# Mutating a nanobody against a Rho-binding antiterminator

The target was the Rho-binding antiterminator of *Pseudoteredinibacter isoporae*.

Target sequence: MLSCQIYDVLELCCIYHLAIKVELESGQCVHGVPSDLGKDHSGDEILEILLHAVPSKTKHAIKLSQIVSIEALVQNPHFDKVEFLPENKK

Starting nanobody, numbered sequentially rather than by an antibody scheme: QVQLQESGGGVVGPGGSLRLACAFSGRISILLAIAWFRQTPGEERDFVAAIEWEGGLTSYGDFVEGRFTITRDNAKNTVNLQMNFLKPEDTADYYCAAARRGGPPGEYAYWGQGTQVTVSS

A model of the two together, with the target as the first chain:
Amino acid sequence: MLSCQIYDVLELCCIYHLAIKVELESGQCVHGVPSDLGKDHSGDEILEILLHAVPSKTKHAIKLSQIVSIEALVQNPHFDKVEFLPENKK
Amino acid sequence: QVQLQESGGGVVGPGGSLRLACAFSGRISILLAIAWFRQTPGEERDFVAAIEWEGGLTSYGDFVEGRFTITRDNAKNTVNLQMNFLKPEDTADYYCAAARRGGPPGEYAYWGQGTQVTVSS
């Protein structure tokens, strides 16, 4: 379970359309603009992100449990980088 | 600050294969992604494929339908597009492009000169 502070940062990214880099446990990175928080058909919590590298508004779904960190791609007043601590991934 | 040069274009029959390469140089620290686009005369540029610099996430245009594969070769400093099962409608000028970190989403700032792919029926 992610802390309330992490959920707040993710929600801010969605509200303010903050471009971020998401680092996953696999080592994969995803760059884009978060659009929504939700759940997939299995009930897993997800972040929907509009991929930065694709000219259309192609959405990519990321399971919150797989995220290691998020980092702002453009300076903003809310955050620079947030680490998802291991105890927050249950 | 990033230079791109395409190669590998040519003429091939329907169902054939070609492998395009995009040689890149310059300030690679600013790169977010390298992509392939294509354009036929009188039409807008179509997104073909992209690979994100960090982590290697790949994305494809819908018309690709699993026929193309984008890869990165760090030893050769290239991003390659393997094109299989080519159709006449794939005939176009193919362009390599790079998006910079911190640029507007979906925008590509650096472009190569293009390489022609012709699939003759």
């Amino acid at each position: 379970m992610l802390s309330c502070q992490i959920y707040d940062v993710l929600e801010l990214c969605c509200i303010y359309h903050l471009a971020i880099k998401v680092e996953l446990e696999s080592g994969q990175c995803v760059h884009g603009v978060p659009s929504d928080l939700g759940k997939d058909h299995s009930g897993d919590e997800i972040l929907e992100i509009l991929l930065h590298a694709v000219p259309s508004k192609t959405k990519h779904a990321i399971k919150l449990s797989q995220i290691v960190s998020i980092e702002a791609l453009v300076q903003n007043p809310h955050f620079d980088k947030v680490e998802f601590l291991p105890e927050n991934k249950k | 600050q990033v230079q791109l040069q395409e190669s590998g274009g040519g003429v091939v029959g329907p169902g054939g294969s070609l492998r395009l390469a995009c040689a890149f140089s310059g300030r690679i620290s600013i790169l977010l992604a390298i992509a392939w686009f294509r354009q036929t005369p009188g039409e807008e540029r179509d997104f073909v494929a992209a690979i994100e610099w960090e982590g290697g996430l790949t994305s494809y245009g819908d018309f690709v339908e699993g026929r193309f594969t984008i890869t990165r070769d760090n030893a050769k400093n290239t991003v390659n597009l393997q094109m299989n099962f080519l159709k006449p409608e794939d005939t176009a000028d193919y362009y390599c492009a790079a998006a910079r970190r911190g640029g507007p989403p979906g925008e590509y700032a650096y472009w190569g000169q293009g390489t022609q792919v012709t699939v003759s029926s």

All structures and outcomes here were computed, so each verdict reflects a predicted interface and not a measured affinity.

## 1. Positions 52, 54 and 105

Mutating E to Q at position 52, E to D at position 54 and P to S at position 105 made predicted affinity much lower. In the starting CDR2, E52 had hydrogen-bonded to target H31 and E54 had formed a salt bridge with target K21. P105 in CDR3 had rested against target V33 and H52. The variant had no reliable pose to show which change mattered, and the start remained the incumbent.

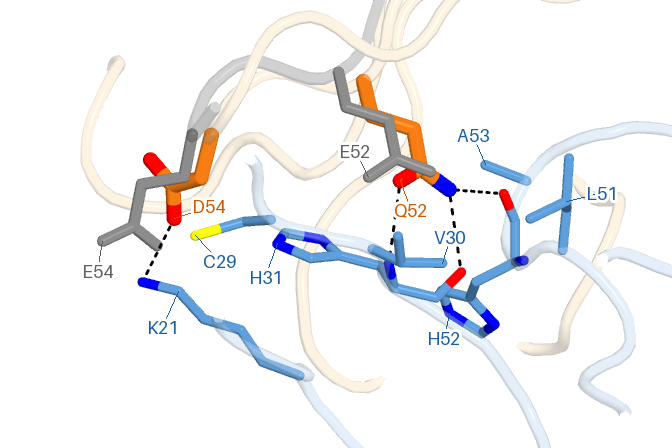
E to Q at position 52 and E to D at position 54 near target K21 and H31, with old side chains gray, new ones orange and target residues blue. These views use one predicted model apiece and draw its polar contacts as dashes; a bond that most other predictions lack is treated as absent in the text.

## 2. Position 57

L to I at position 57 was predicted to weaken binding. This CDR2 leucine had packed against target Q28 and V30. Isoleucine is similarly hydrophobic but branches nearer the backbone, so shape may have mattered, although the new pose was uncertain.

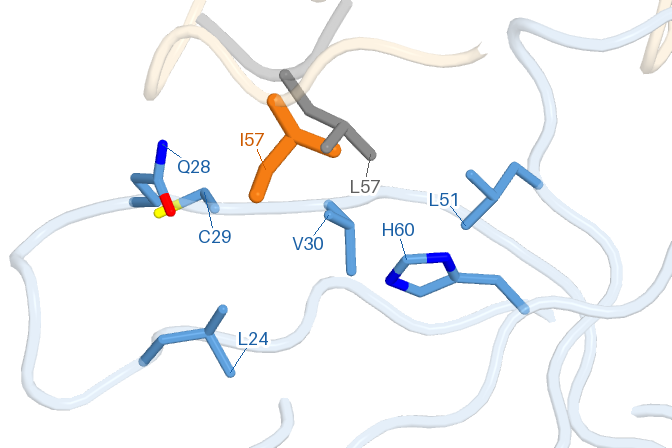
L to I at position 57, beside target Q28 and V30.

## 3. Positions 101 and 108

With R to G at position 101 and Y to M at position 108, the modelled interaction got much weaker. In CDR3, R101 had paired with target E71 while lying near the like-charged K21, and Y108 had hydrogen-bonded to the backbone of target A53. Neither replacement could make those side-chain bonds, but their effects were not separated.

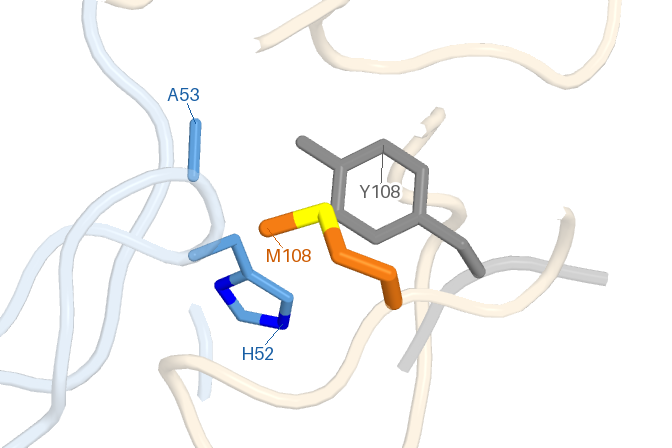
Y to M at position 108, near target H52 and A53.

## 4. Positions 32 and 33

L to Y at position 32 with A to L at position 33 was predicted to destabilize the complex severely. In CDR1, L32 had sat against target H31 and H52, while A33 had grazed target A53. Two larger side chains may have crowded this patch, though no dependable pose emerged.

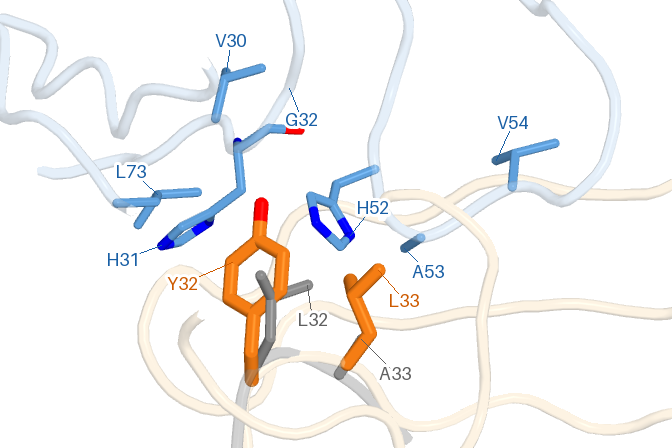
L to Y at position 32 and A to L at position 33, overlaid on the incumbent's pose near target H31, H52 and A53.

## 5. Positions 32, 50 and 104

This design combined L to Q at position 32, A to R at position 50 and P to S at position 104, and its predicted affinity was far lower. Binder A50 and P104 had only brushed target A53 and H52, respectively. A more polar position 32 or a bulky charge at position 50 could each have been responsible.

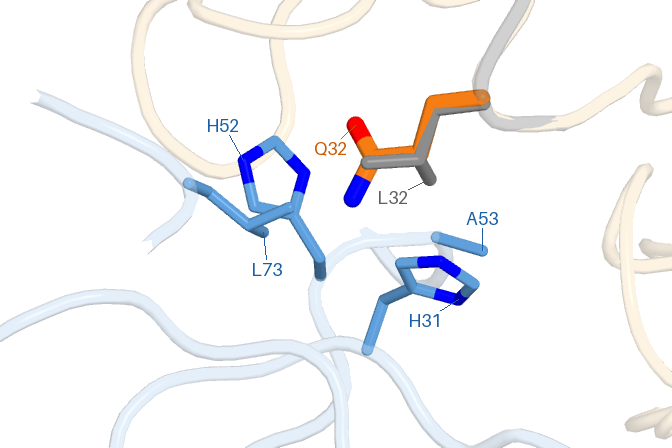
L to Q at position 32, overlaid on the incumbent's pose near target H31 and H52.

## 6. Position 103

G to N at position 103 was expected to hurt binding. The glycine backbone had hydrogen-bonded to target H52. Asparagine may have altered the CDR3 loop's shape, but the variant could not be placed reliably.

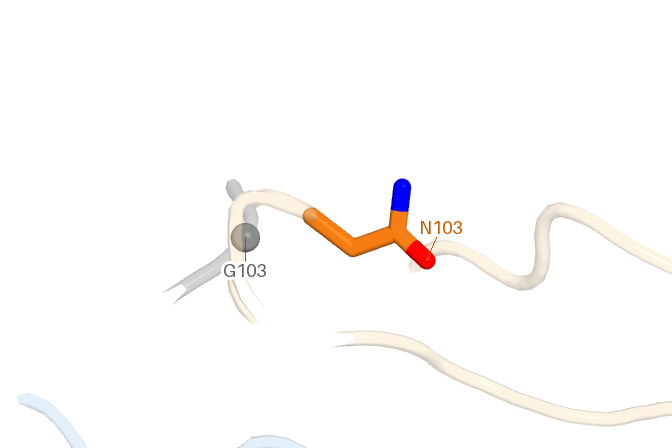
G to N at position 103, with no target residue close enough to draw.

## 7. Position 57

Predicted affinity was lower with L to Q at position 57. A polar amide replaced the leucine that had met target Q28 and V30, and perhaps covered the nonpolar valine less well.

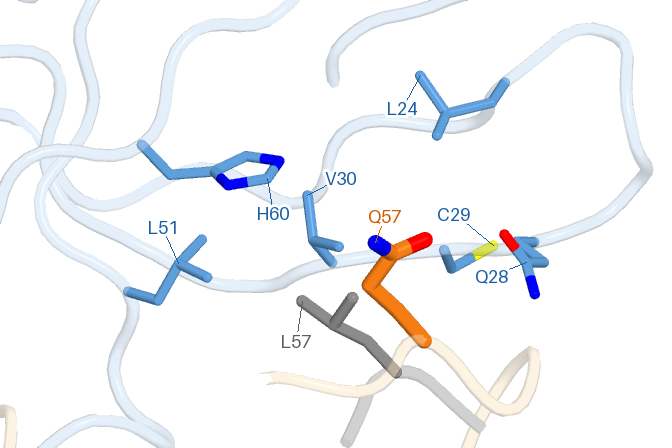
L to Q at position 57, beside target Q28 and V30.

## 8. Position 32

L to D at position 32 was predicted to weaken binding greatly. No trustworthy pose remained, but this single mutation showed that the position was sensitive. A short, charged aspartate probably could not replace leucine's packing against target H31 and H52.

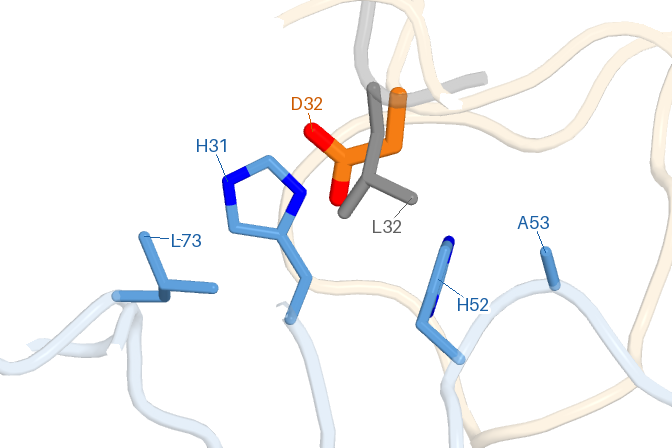
L to D at position 32, near target H31 and H52.

## 9. Positions 54 and 104

E to F at position 54 and P to T at position 104 left the modelled interaction far weaker. Phenylalanine could not preserve the salt bridge to target K21, a plausible cause. Binder P104 had made little contact, though it may have stiffened CDR3.

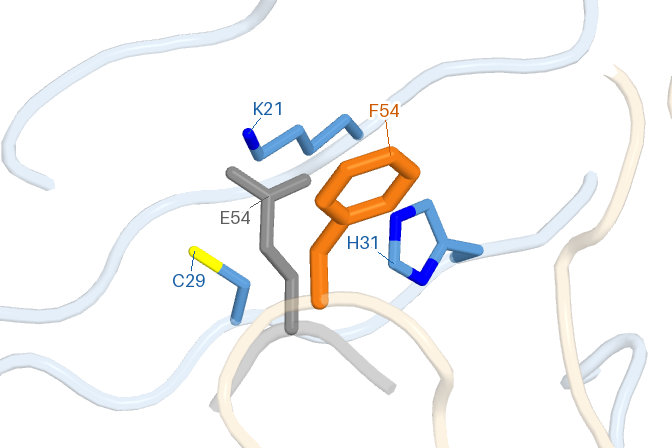
E to F at position 54, near target K21 and C29.

## 10. Positions 101, 104 and 106

Together, R to N at position 101, P to H at position 104 and G to D at position 106 were predicted to destabilize the complex. Binder G106 had shared a backbone hydrogen bond with target H52, which may depend on glycine's flexibility. The charge that paired with target E71 was also gone, leaving the cause unresolved.

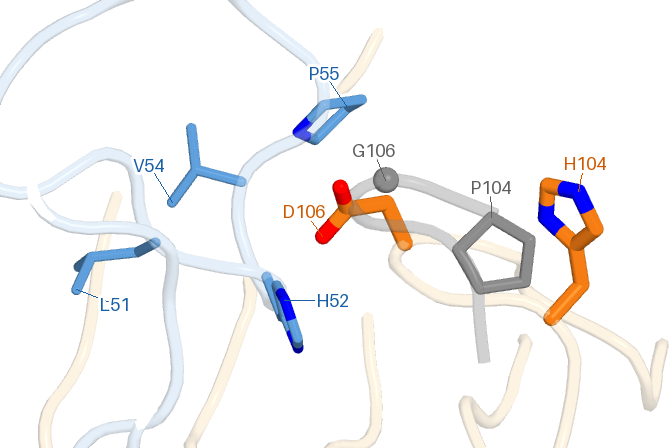
G to D at position 106 and P to H at position 104, near target H52 and V54.

## 11. Position 57

L to Y at position 57 gave much higher predicted affinity, and this design became the incumbent. Tyrosine kept the contacts with target Q28 and V30 and also reached L24, suggesting that its ring covered this largely nonpolar patch better than leucine, isoleucine or glutamine. Binder R101 no longer lay near target K21, possibly easing repulsion. Binder E52 and E54 lost packing against target H31 and K21, respectively, but kept their polar bonds.

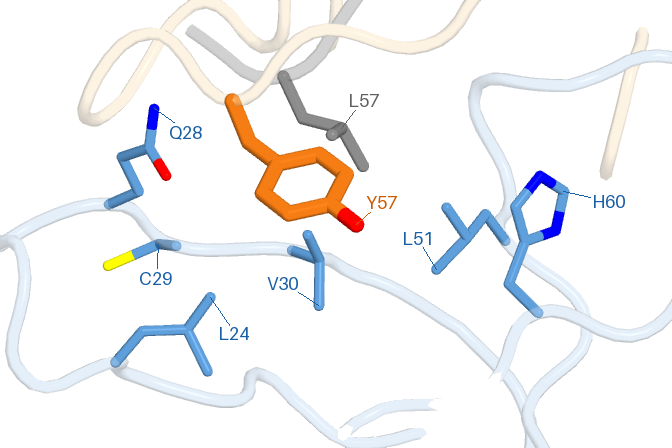
L to Y at position 57, beside target L24, Q28 and V30.

## 12. Position 101

R to I at position 101 left predicted affinity essentially unchanged, and the mutation was not kept. In the incumbent, R101 only skimmed target H31. Isoleucine made no lasting contact, although binder L32 gained one with target A53. The arginine appeared dispensable in this background.

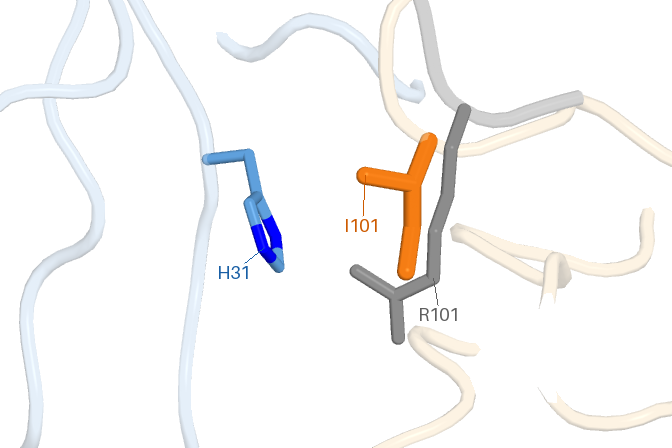
R to I at position 101, near target H31.

## 13. Positions 54, 101 and 108

E to F at position 54, R to K at position 101 and Y to P at position 108 were expected to hurt binding badly. The side chains that bonded to target K21 and A53 were both removed. Since position 101 had just tolerated isoleucine, those losses seemed likelier causes than the conservative lysine.

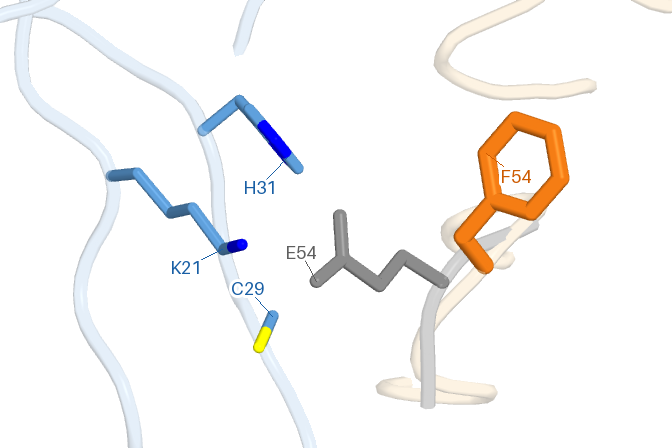
E to F at position 54, near target K21, C29 and H31.

## 14. Position 59

After S to G at position 59, the modelled interaction got much weaker. This CDR2 serine had lightly touched target L51 and V54, and glycine still grazed V54. Binder A50 and Y57 even gained packing, so the contacts did not explain the result.

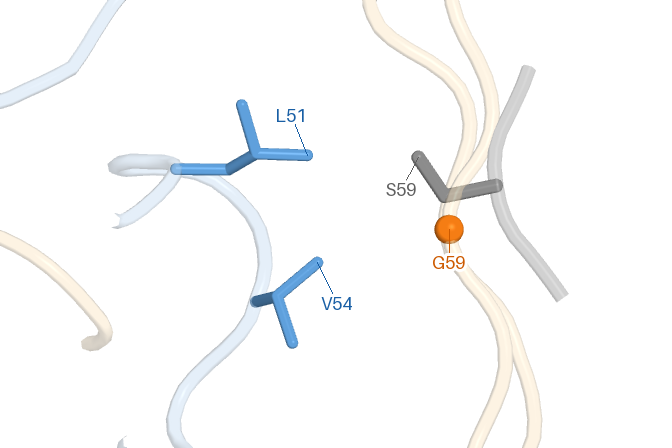
S to G at position 59, near target L51 and V54.

## 15. Positions 52 and 99

E to F at position 52 with A to M at position 99 was predicted to strengthen binding, and both were carried forward. Phenylalanine gave up the hydrogen bonds to target H31 but lay against V30, H31, L51 and A53. In CDR3, methionine reached target H52 and A53, where alanine had made no stable contact.

Binder Y57 also gained target L51 and binder S59 hydrogen-bonded to target H60, while binder L32 lost target H52. Broader nonpolar packing probably outweighed the losses, though neither mutation was tested alone.

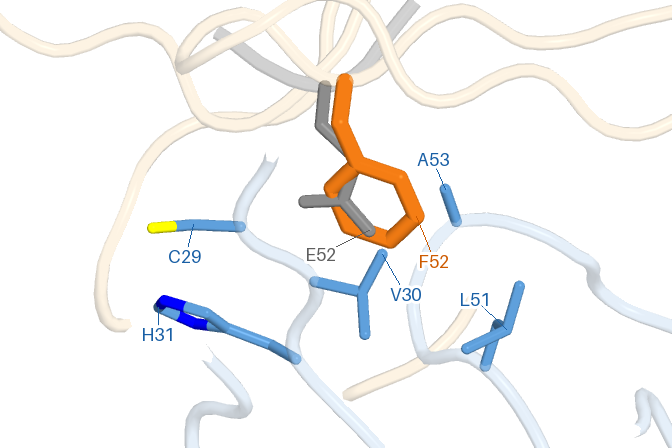
E to F at position 52, among target V30, H31, L51 and A53.

## 16. Positions 52 and 57

Predicted affinity fell far below the incumbent's with F to P at position 52 and Y to D at position 57. Both aromatic rings had covered target V30 and L51. Their removal probably stripped a hydrophobic anchor, and no convincing pose was found.

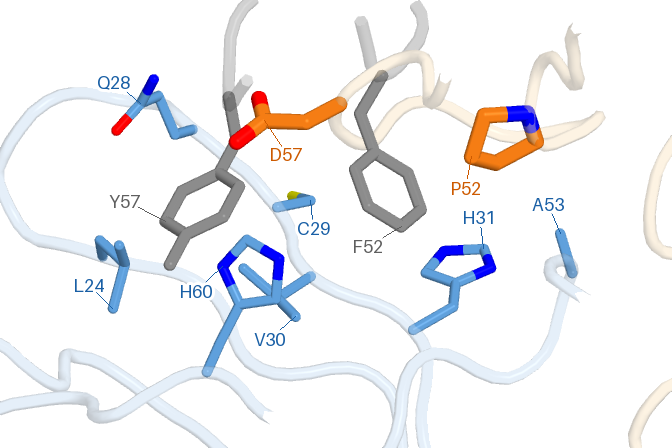
F to P at position 52 and Y to D at position 57, near target L24, V30 and H31.

## 17. Positions 106 and 108

G to R at position 106 and Y to G at position 108 were predicted to destabilize the complex greatly. The original residues had hydrogen-bonded to the target backbone at H52 and A53. Added bulk at the first site, the missing tyrosine at the second, or both may have loosened CDR3.

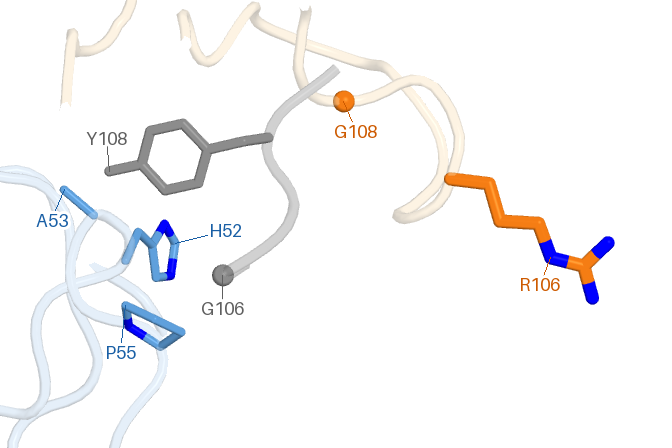
G to R at position 106 and Y to G at position 108, overlaid on the incumbent's pose near target H52, A53 and P55.

## 18. Positions 53, 103 and 105

With W to L at position 53, G to A at position 103 and P to K at position 105, the modelled interaction got stronger, and all three were kept. Binder position 53 made no persistent contact before or after, and A103 gained only a glancing one with target H52. Proline had packed against target H52 alone, whereas lysine added L50 and hydrogen-bonded to the backbones of L51, V54 and S56. Lysine's amino group suits exposed carbonyls, a plausible explanation, but its contribution was not isolated.

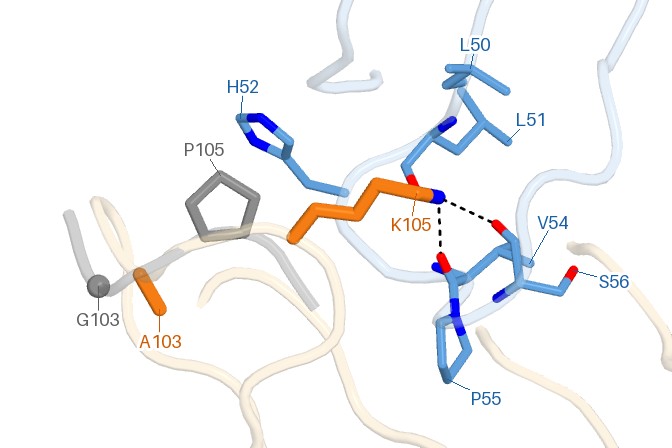
P to K at position 105 and G to A at position 103, near target L50, L51, H52, V54 and S56.

## What the predictions favored

The best design was design 18, carrying F52, L53, Y57, M99, A103 and K105. Its interface was confidently modelled, and its predicted affinity was much higher than the start's.

Final sequence: QVQLQESGGGVVGPGGSLRLACAFSGRISILLAIAWFRQTPGEERDFVAAIFLEGGYTSYGDFVEGRFTITRDNAKNTVNLQMNFLKPEDTADYYCAAMRRGAPKGEYAYWGQGTQVTVSS

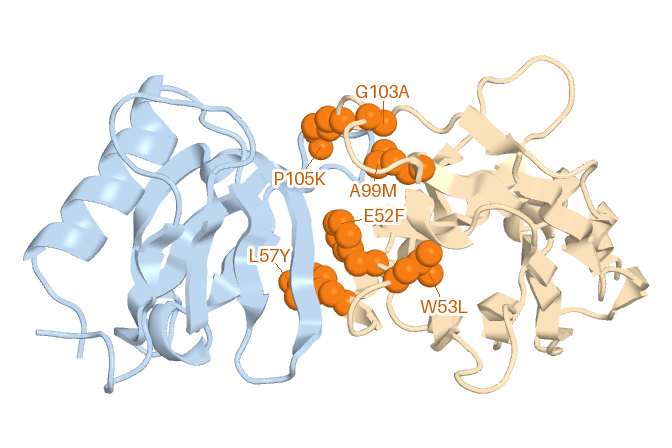
The final complex, with the target pale blue, the binder pale orange and side chains that differ from the start as orange spheres.

The predictions favored broad hydrophobic coverage of the target strands around L24, V30 and L51. Tyrosine at binder position 57 had the clearest support, while F52 and M99 were favored as a pair. Along the target loop from H52 to S56, the preferred design offered hydrogen bonds to the backbone through binder K105, G106 and Y108. It also retained binder L32 against target H31, an acidic E54 opposite target K21, and the untested framework residues F37 and F47 against target P55.

Single mutations argued against aspartate at binder position 32, isoleucine or glutamine at 57, glycine at 59 and asparagine at 103. Replacing binder E54, G106 or Y108 was also disfavored, although those mutations were only ever tried alongside others.